Q: The target is a DUF4262 domain-containing protein.

Target sequence: MVPEDEIGPGFAYTIGLSHTHGASELAMFGLDVHAMHRMLNRLGAKSAAGTVLTEGQRHSDVADGHQVALRQVDLRWYRTFFGKAIGFYRRPPFPVSQVAWPDVDDRFHWEEQAEEGHRESQPQLWLPPSEHPVGTWTAEL

Starting binder: MLVPIVRMKGGLPVYISVERPDENGKLREVLRLNLENASEEERERRMEVFEERLEELAEEEQQ

A model of the two together, with the target as the first chain:
């Protein structure tokens, strides 16, 4: 039962970092699903080894040749993207960080000079939904 | 740690896959949700069942 069409990009998120390590969960959007799985596991391993992952950090050992950036997800997006499964943790809300990836010139999708196509590749989940521009990830919201 | 992968179509989730490495490090799908062509009511029901199973898997990972 594989979807017929993979034109639209997907997203991935973690379950377990908050419970096991008291850390932020991670979410990543818009890349090949295997790449996102690999990068989230690399960041999760860093977190499990004691690295504290917080808003505004850049990490250069996660995506070959480029930095990824961590941005804290606004709680109002949780039901949209993370569902009831996140409620597994008995003390909601627990923190979630979006792991953003840059364009070929190391410009992130929220930056004014990022390529136009790149600006639609990922949502900006640190913004409240009421402030988020309409786009690929929010068109049906 | 679990890493659910959500695939989107037209801005809506249509497929969720949860994979875990086997003893050889190869990823194997252990839970799947397909919402393609489901009515709004059926999407809600399938999601509820999936989320309960996902919670069970997450608890197993914590042991």
């Amino acid at each position: 039962m594989v979807p017929e069409d993979e034109i639209g990009p997907g997203f991935a998120y973690t379950i377990g970092l908050s419970h096991t390590h008291g850390a932020s969960e991670l979410a990543m959007f818009g890349l090949d699903v295997h790449a996102m799985h690999r990068m989230l596991n690399r960041l999760g391993a860093k977190s499990a080894a004691g690295t504290v992952l917080t808003e505004g950090q850049r990490h250069s050992d996660v995506a070959d040749g480029h930095q990824v950036a961590l941005r804290q997800v606004d709680l109002r997006w949780y039901r949209t993207f993370f569902g009831k499964a996140i409620g597994f943790y008995r003390r909601p809300p627990f923190p979630v960080s979006q792991v953003a990836w840059p364009d070929v010139d190391d410009r992130f999708h929220w930056e004014e000079q990022a390529e136009e196509g790149h600006r639609e590749s990922q949502p900006q989940l640190w913004l409240p939904p009421s402030e988020h521009p309409v786009g690929t990830w929010t068109a049906e919201l | 740690m679990l890493v659910p992968i959500v695939r989107m179509k037209g801005g809506l989730p249509v497929y969720i896959s949860v994979e875990r490495p086997d003893e050889n490090g190869k990823l194997r799908e252990v839970l799947r949700l397909n919402l393609e062509n489901a009515s709004e009511e059926e999407r809600e029901r399938r999601m509820e069942v999936f989320e309960e199973r996902l919670e069970e898997l997450a608890e197993e990972e914590q042991q």

All structures and binding changes here are computed predictions, unconfirmed by measurement.

Does the L54F/Q62R variant bind the target more tightly than the starting binder does?

A: Yes, it is predicted to bind more tightly, and it becomes the template. Both positions lie in the binder's helix. L54 rests against target I15 and A85, whereas F54 lies against target K84. Q62 touches target H19 and hydrogen-bonds to T20; R62 makes a backbone hydrogen bond to H19, leans on target F88 and hydrogen-bonds to its backbone. The binder also shifts, loosening some contacts near its N-terminus, while its E51 gains a salt bridge to K84. Neither change can take the credit alone.

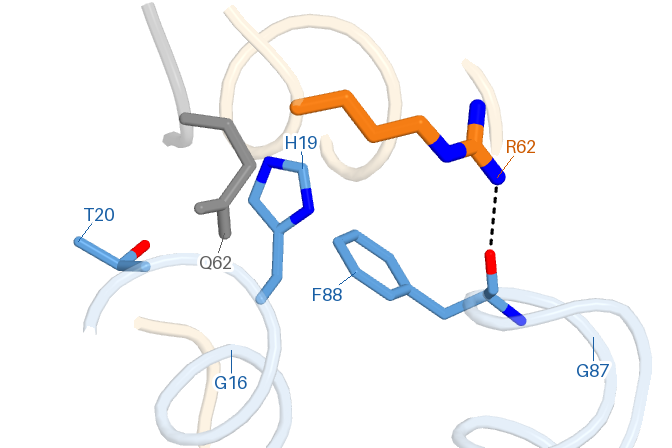
Q62R, with the old side chain in gray, the new one in orange, and target residues including H19, T20 and F88 in blue. These views use one predicted model apiece and draw its polar contacts as dashes; a bond that most other predictions lack is treated as absent in the text.

Q: Would you expect R62L to destabilise the complex?

A: Yes, the complex is predicted to be greatly destabilised, so R62 stays. Leucine touches target H19 but loses the hydrogen bonds to H19 and F88, along with the packing against F88. Its shorter, nonpolar side chain has nothing to donate to a backbone carbonyl, which probably contributes.

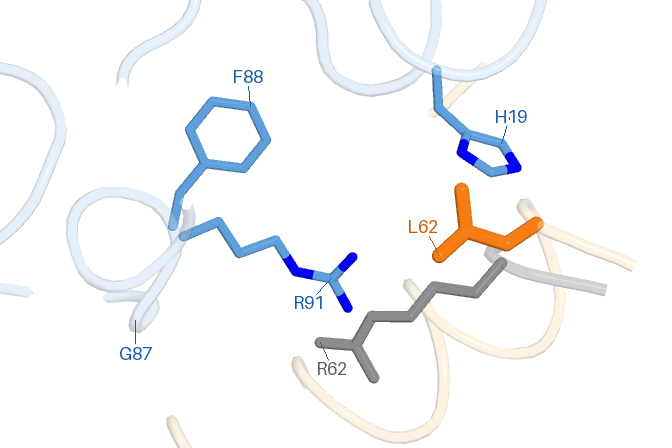
R62L beside target H19, G87, F88 and R91.

Q: Should P4I/R62E be considered a downgrade from the template?

A: Yes, a predicted downgrade, and the pair is dropped. In the binder's first strand, I4 keeps proline's backbone hydrogen bond with target Y13 and its contacts with Y13 and I15. E62 touches target H19 and F88 but makes neither of arginine's hydrogen bonds. That casts suspicion on R62E, though this variant cannot separate the two changes.

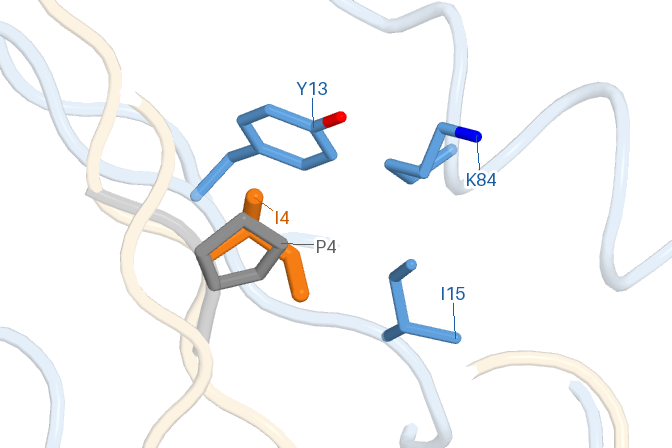
P4I beside target Y13, I15 and K84.

Q: Is binding worse or better with M1Y?

A: Worse, by prediction, so methionine stays. At the binder's N-terminus, M1 nestles against target T14 and L17. Tyrosine keeps both and adds target G16, but binder G10 loses a backbone hydrogen bond to target E140, and other contacts rearrange. A rigid ring may fit here less comfortably than a flexible chain.

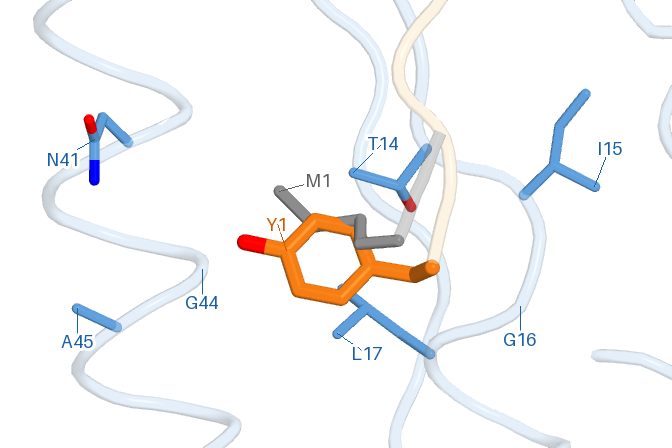
M1Y among target residues including T14, G16 and L17.

Q: If we make F54Y, do we lose affinity?

A: Yes, predicted affinity falls sharply, and F54 stays. Phenylalanine lies against target K84, but the tyrosine variant cannot be placed reliably on the target, so its contacts are unknown. One possibility is that the added hydroxyl finds neither room nor a hydrogen-bonding partner.

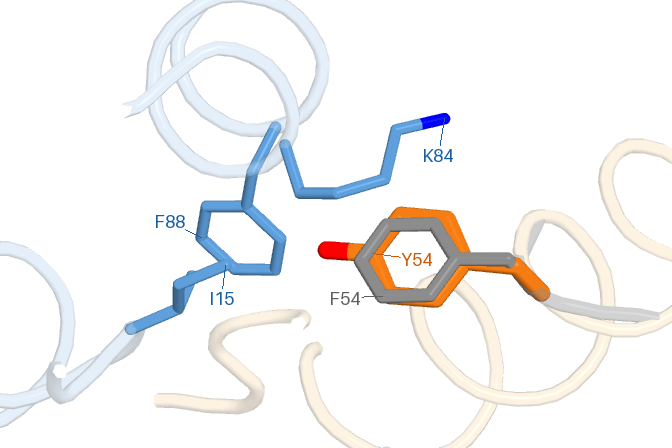
F54Y, with the variant laid onto the template's pose, near target I15, K84 and F88.

Q: Does a variant with P4I alone bind more tightly than the template?

A: Yes, more tightly in the prediction, and it becomes the template. Both residues pair with the backbone of target Y13 and touch Y13 and I15, so the contacts do not explain the gain. Isoleucine generally suits a strand better than proline and may steady this pairing. The result also points to R62E as the harmful half of the earlier pair.

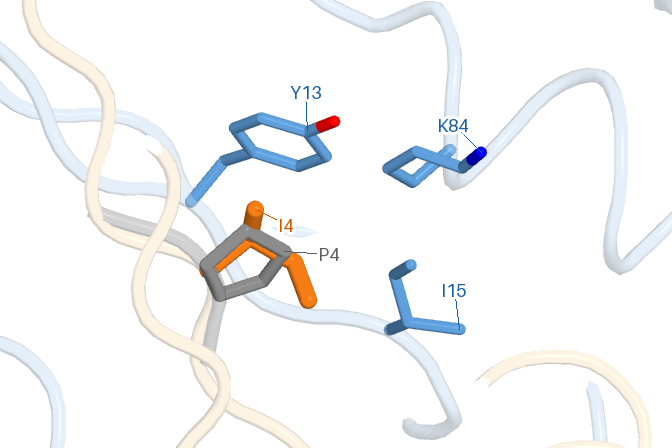
P4I on its own, with target Y13, I15 and K84.

Q: Would you expect I16D to destabilise the complex?

A: Yes, the complex is expected to be less stable, so I16 stays. This position in the binder's second strand makes no lasting target contact with either side chain. However, the salt bridge from binder E51 to target K84 disappears, even as binder M8 gains a backbone hydrogen bond with target G8. Replacing a hydrophobic strand residue with a charge may disturb the binder's own packing.

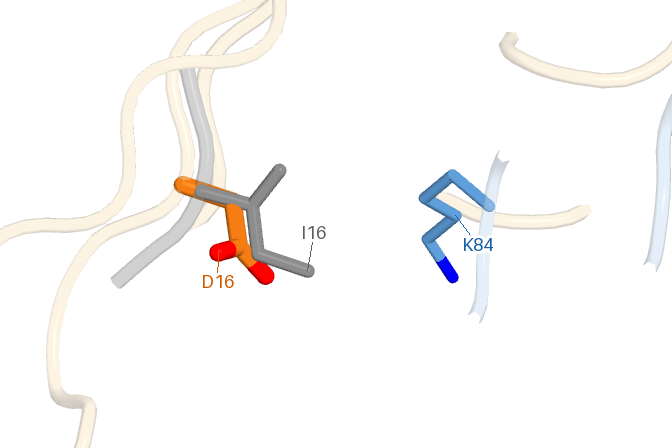
I16D shown with target K84.

Q: Does E55G count as a downgrade?

A: No, it is predicted to be essentially a lateral move, and the template keeps E55. Glycine removes this helix residue's salt bridge to target R90 and makes no stable contact in its place. The bridge apparently adds little, as is common when water competes for the charges.

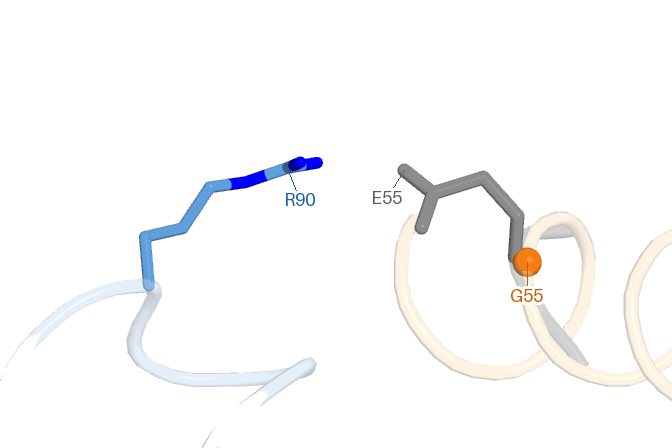
E55G beside target R90.

Q: Is binding worse or better with F54Q?

A: Much worse, as modelled, and the change is dropped. Glutamine gives up the ring's contact with target K84 and only grazes target I15 and F88. Further along the helix, binder E61 loses touch with F88. A flexible polar amide seems a poor substitute for a broad nonpolar face.

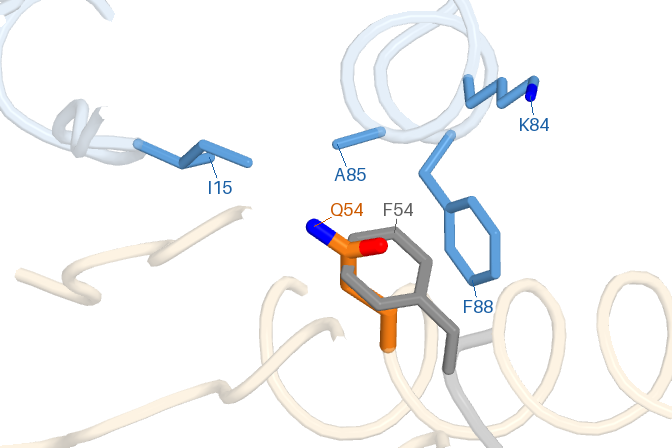
F54Q among target I15, K84, A85 and F88.

Q: If we make R32Q/F54L, do we lose affinity?

A: Yes, computed affinity falls, and neither change is kept. R32, in the binder's third strand, only brushes target M1, and glutamine has no persistent contact. L54 settles against target I15 and I86 instead of K84. The binder shifts, gaining contacts along its first strand, but its F50 and E51 both let go of K84. That suggests F54L is responsible, without isolating it.

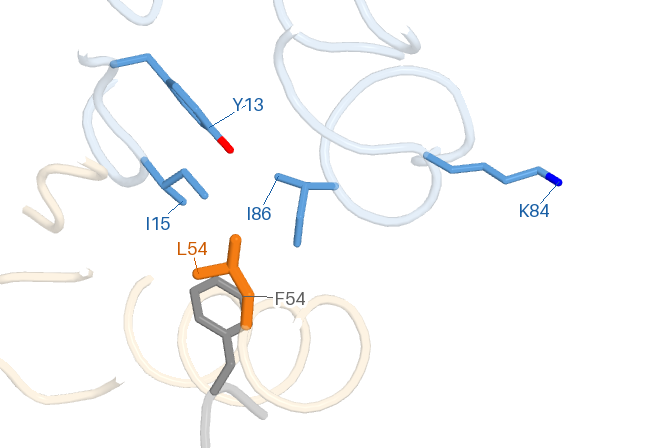
F54L among target Y13, I15, K84 and I86.

Q: Does the R62S variant bind more tightly than the template?

A: No, it is predicted to bind less tightly, so R62 remains. Serine preserves the backbone hydrogen bond to target H19 but loses both interactions with target F88, presumably because it is too short. It also removes a positive charge close to target R90, yet any relief from repulsion appears too small to compensate.

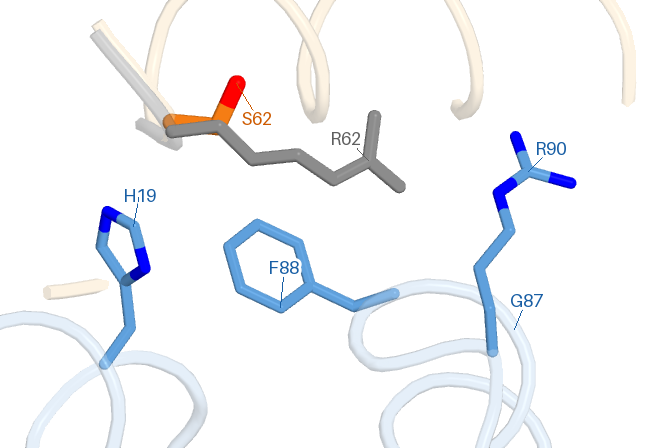
R62S beside target H19, G87, F88 and R90.

Q: Would you expect R62I to destabilise the complex?

A: Yes, the predicted destabilisation is large, and the template is unchanged. Like leucine, isoleucine merely rests against target H19, without the hydrogen bonds or the F88 contact. Binder E55 also loses its salt bridge to target R90. This site seems to reward reach and hydrogen bonding over hydrophobic bulk.

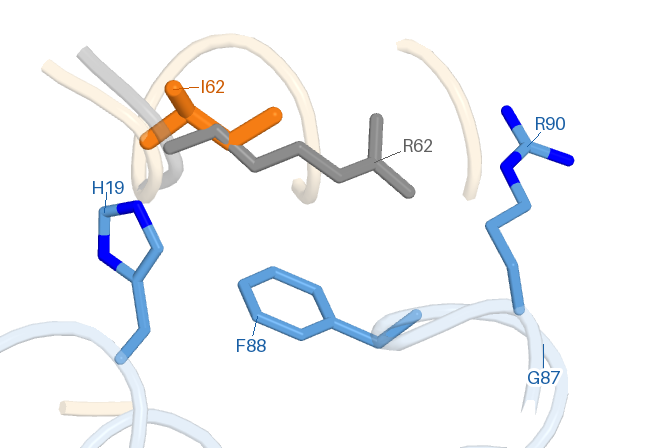
R62I beside target H19, G87, F88 and R90.

Q: Should we consider L27R a downgrade?

A: No, the prediction is a sideways move, and L27 stays. In the binder's third strand, leucine sits against target H37 and N41. Arginine keeps H37 and trades N41 for packing and a hydrogen bond with target H34. The exchange appears roughly even.

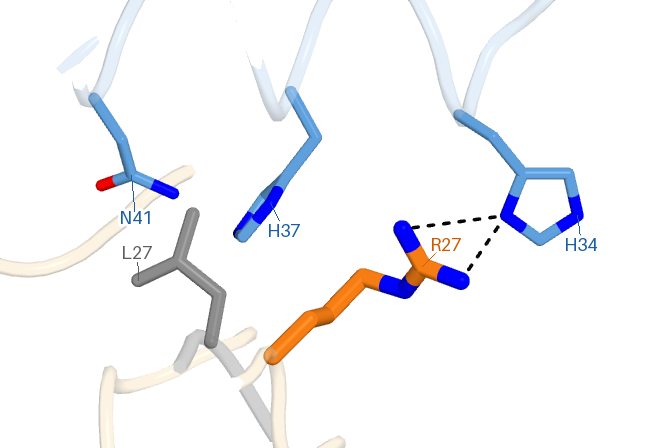
L27R near target H34, H37 and N41.

Q: Is binding worse or better with L27S?

A: Neither; predicted binding is about the same, and the template again keeps leucine. Serine loses target N41 but still touches H37 and adds a hydrogen bond to it. As with arginine, binder V3 also comes against H37. Hydrophobic, charged and small polar side chains perform alike, suggesting a tolerant position.

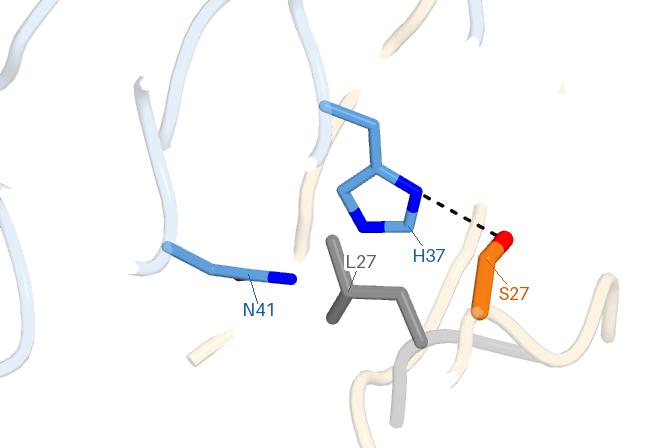
L27S near target H37 and N41.

Q: If we make L2W, do we lose affinity?

A: No, predicted affinity holds about level, though the change is not adopted. Both residues in this first-strand position pair with the backbone of target I15. Tryptophan adds contacts with target I15 and F88, but binder R62 loses its backbone hydrogen bond to target H19, and binder L27 parts from target N41. The gains and losses may cancel.

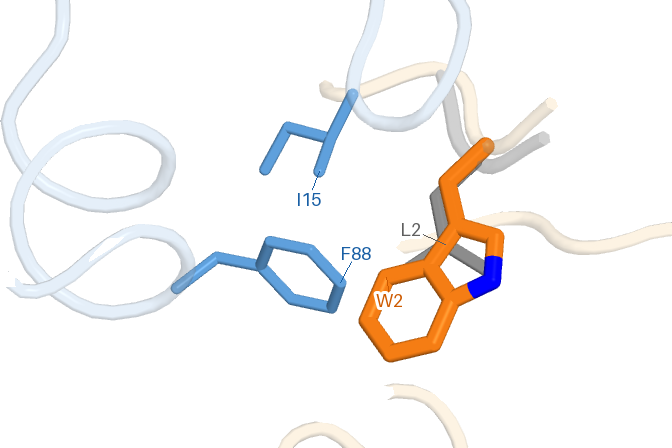
L2W beside target I15 and F88.

Q: Does the L31G variant bind more tightly than the template?

A: Yes, it is modelled as binding more tightly, and it becomes the template. Neither leucine nor glycine at this third-strand position makes a sustained target contact. The difference appears elsewhere, as binder F54 now reaches target I15 as well as K84. Removing the side chain may let the binder settle slightly differently, but that explanation is indirect.

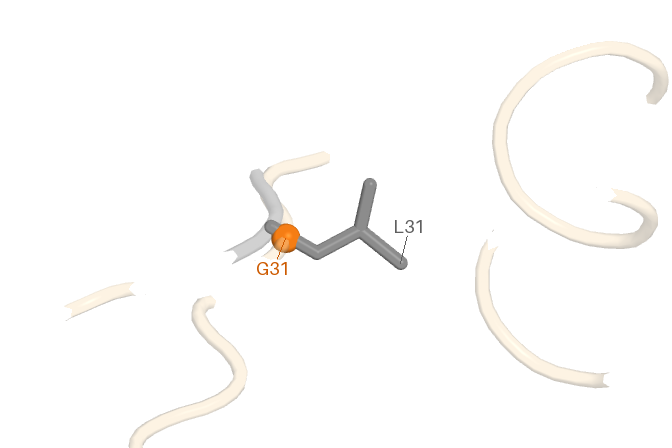
L31G in the binder, with no target residue near enough to be drawn.

Q: Would you expect F54L alone to destabilise this complex?

A: Yes, severely, according to the prediction, so F54 is retained. Leucine keeps target I15 but loses K84, and the binder shifts. Binder F50 and E51 also lose their hold on K84, and binder E61 leaves target F88. With the change now isolated, hydrophobicity alone looks insufficient: the phenyl ring probably seats the helix so that its neighbours can engage too.

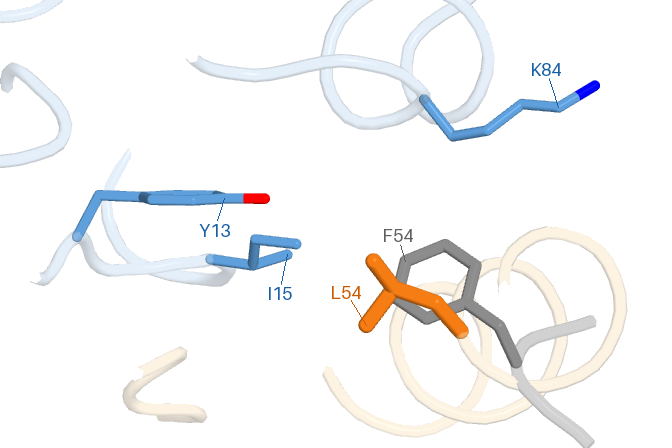
F54L beside target Y13, I15 and K84.

Q: Should R7F/E36I be considered a downgrade?

A: Yes, a large predicted downgrade, and both changes are dropped. In the binder's first strand, R7 touches target I7, whereas F7 lies among target A12, V33, M36 and H37. In a binder loop, E36 only skims target I7, whereas I36 meets target M1. The binder adopts a different pose, so these new hydrophobic contacts belong to another, apparently poorer, arrangement. Neither change can be blamed individually.

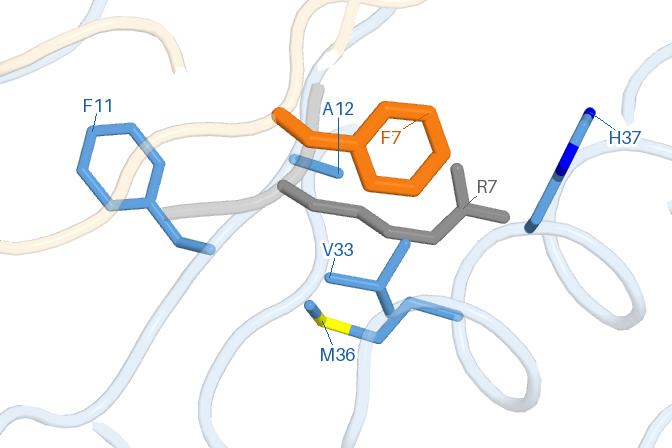
R7F, with the old binder laid onto the new pose, near target F11, A12, V33, M36 and H37.

Q: Which design comes out best overall?

A: The one carrying P4I/L31G/L54F/Q62R. It is predicted to bind far better than the starting binder, and its interface is modelled with confidence.

Final binder: MLVIIVRMKGGLPVYISVERPDENGKLREVGRLNLENASEEERERRMEVFEERFEELAEEERQ

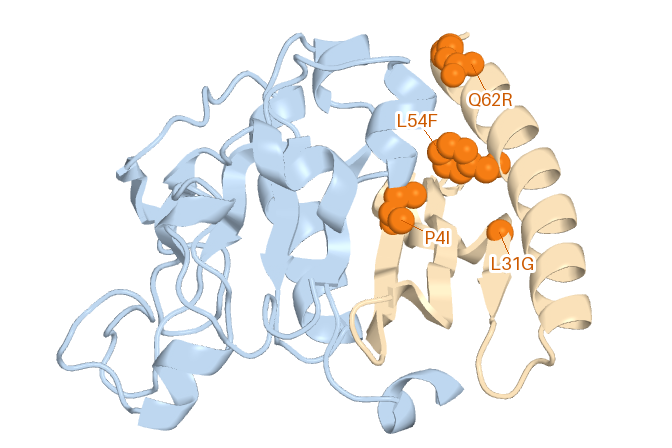
The whole final complex, with the target in pale blue, the binder in pale orange and the side chains that differ from the start as orange spheres.

Q: What does this target want from a binder?

A: The predictions favor a strand and a helix working together. Binder positions 2, 4 and 6 pair with the backbone of target I15, Y13 and F11, with isoleucine preferred over proline at 4. Binder M1, I5 and M8 add nonpolar contacts. On the helix, position 54 calls for phenylalanine against target I15 and K84, while binder F50 and the E51 salt bridge also engage K84. Position 62 calls for arginine, which can both lie against target F88 and hydrogen-bond to its backbone.

Binder positions 2, 27 and 55 tolerate the replacements tried. Residues without direct contact matter as well, with glycine favored over leucine at 31 and isoleucine over aspartate at 16. The predictions argue against leucine, glutamine or even tyrosine at 54, against aliphatic, small or probably acidic side chains at 62, and against tyrosine at 1 or the R7F/E36I pair.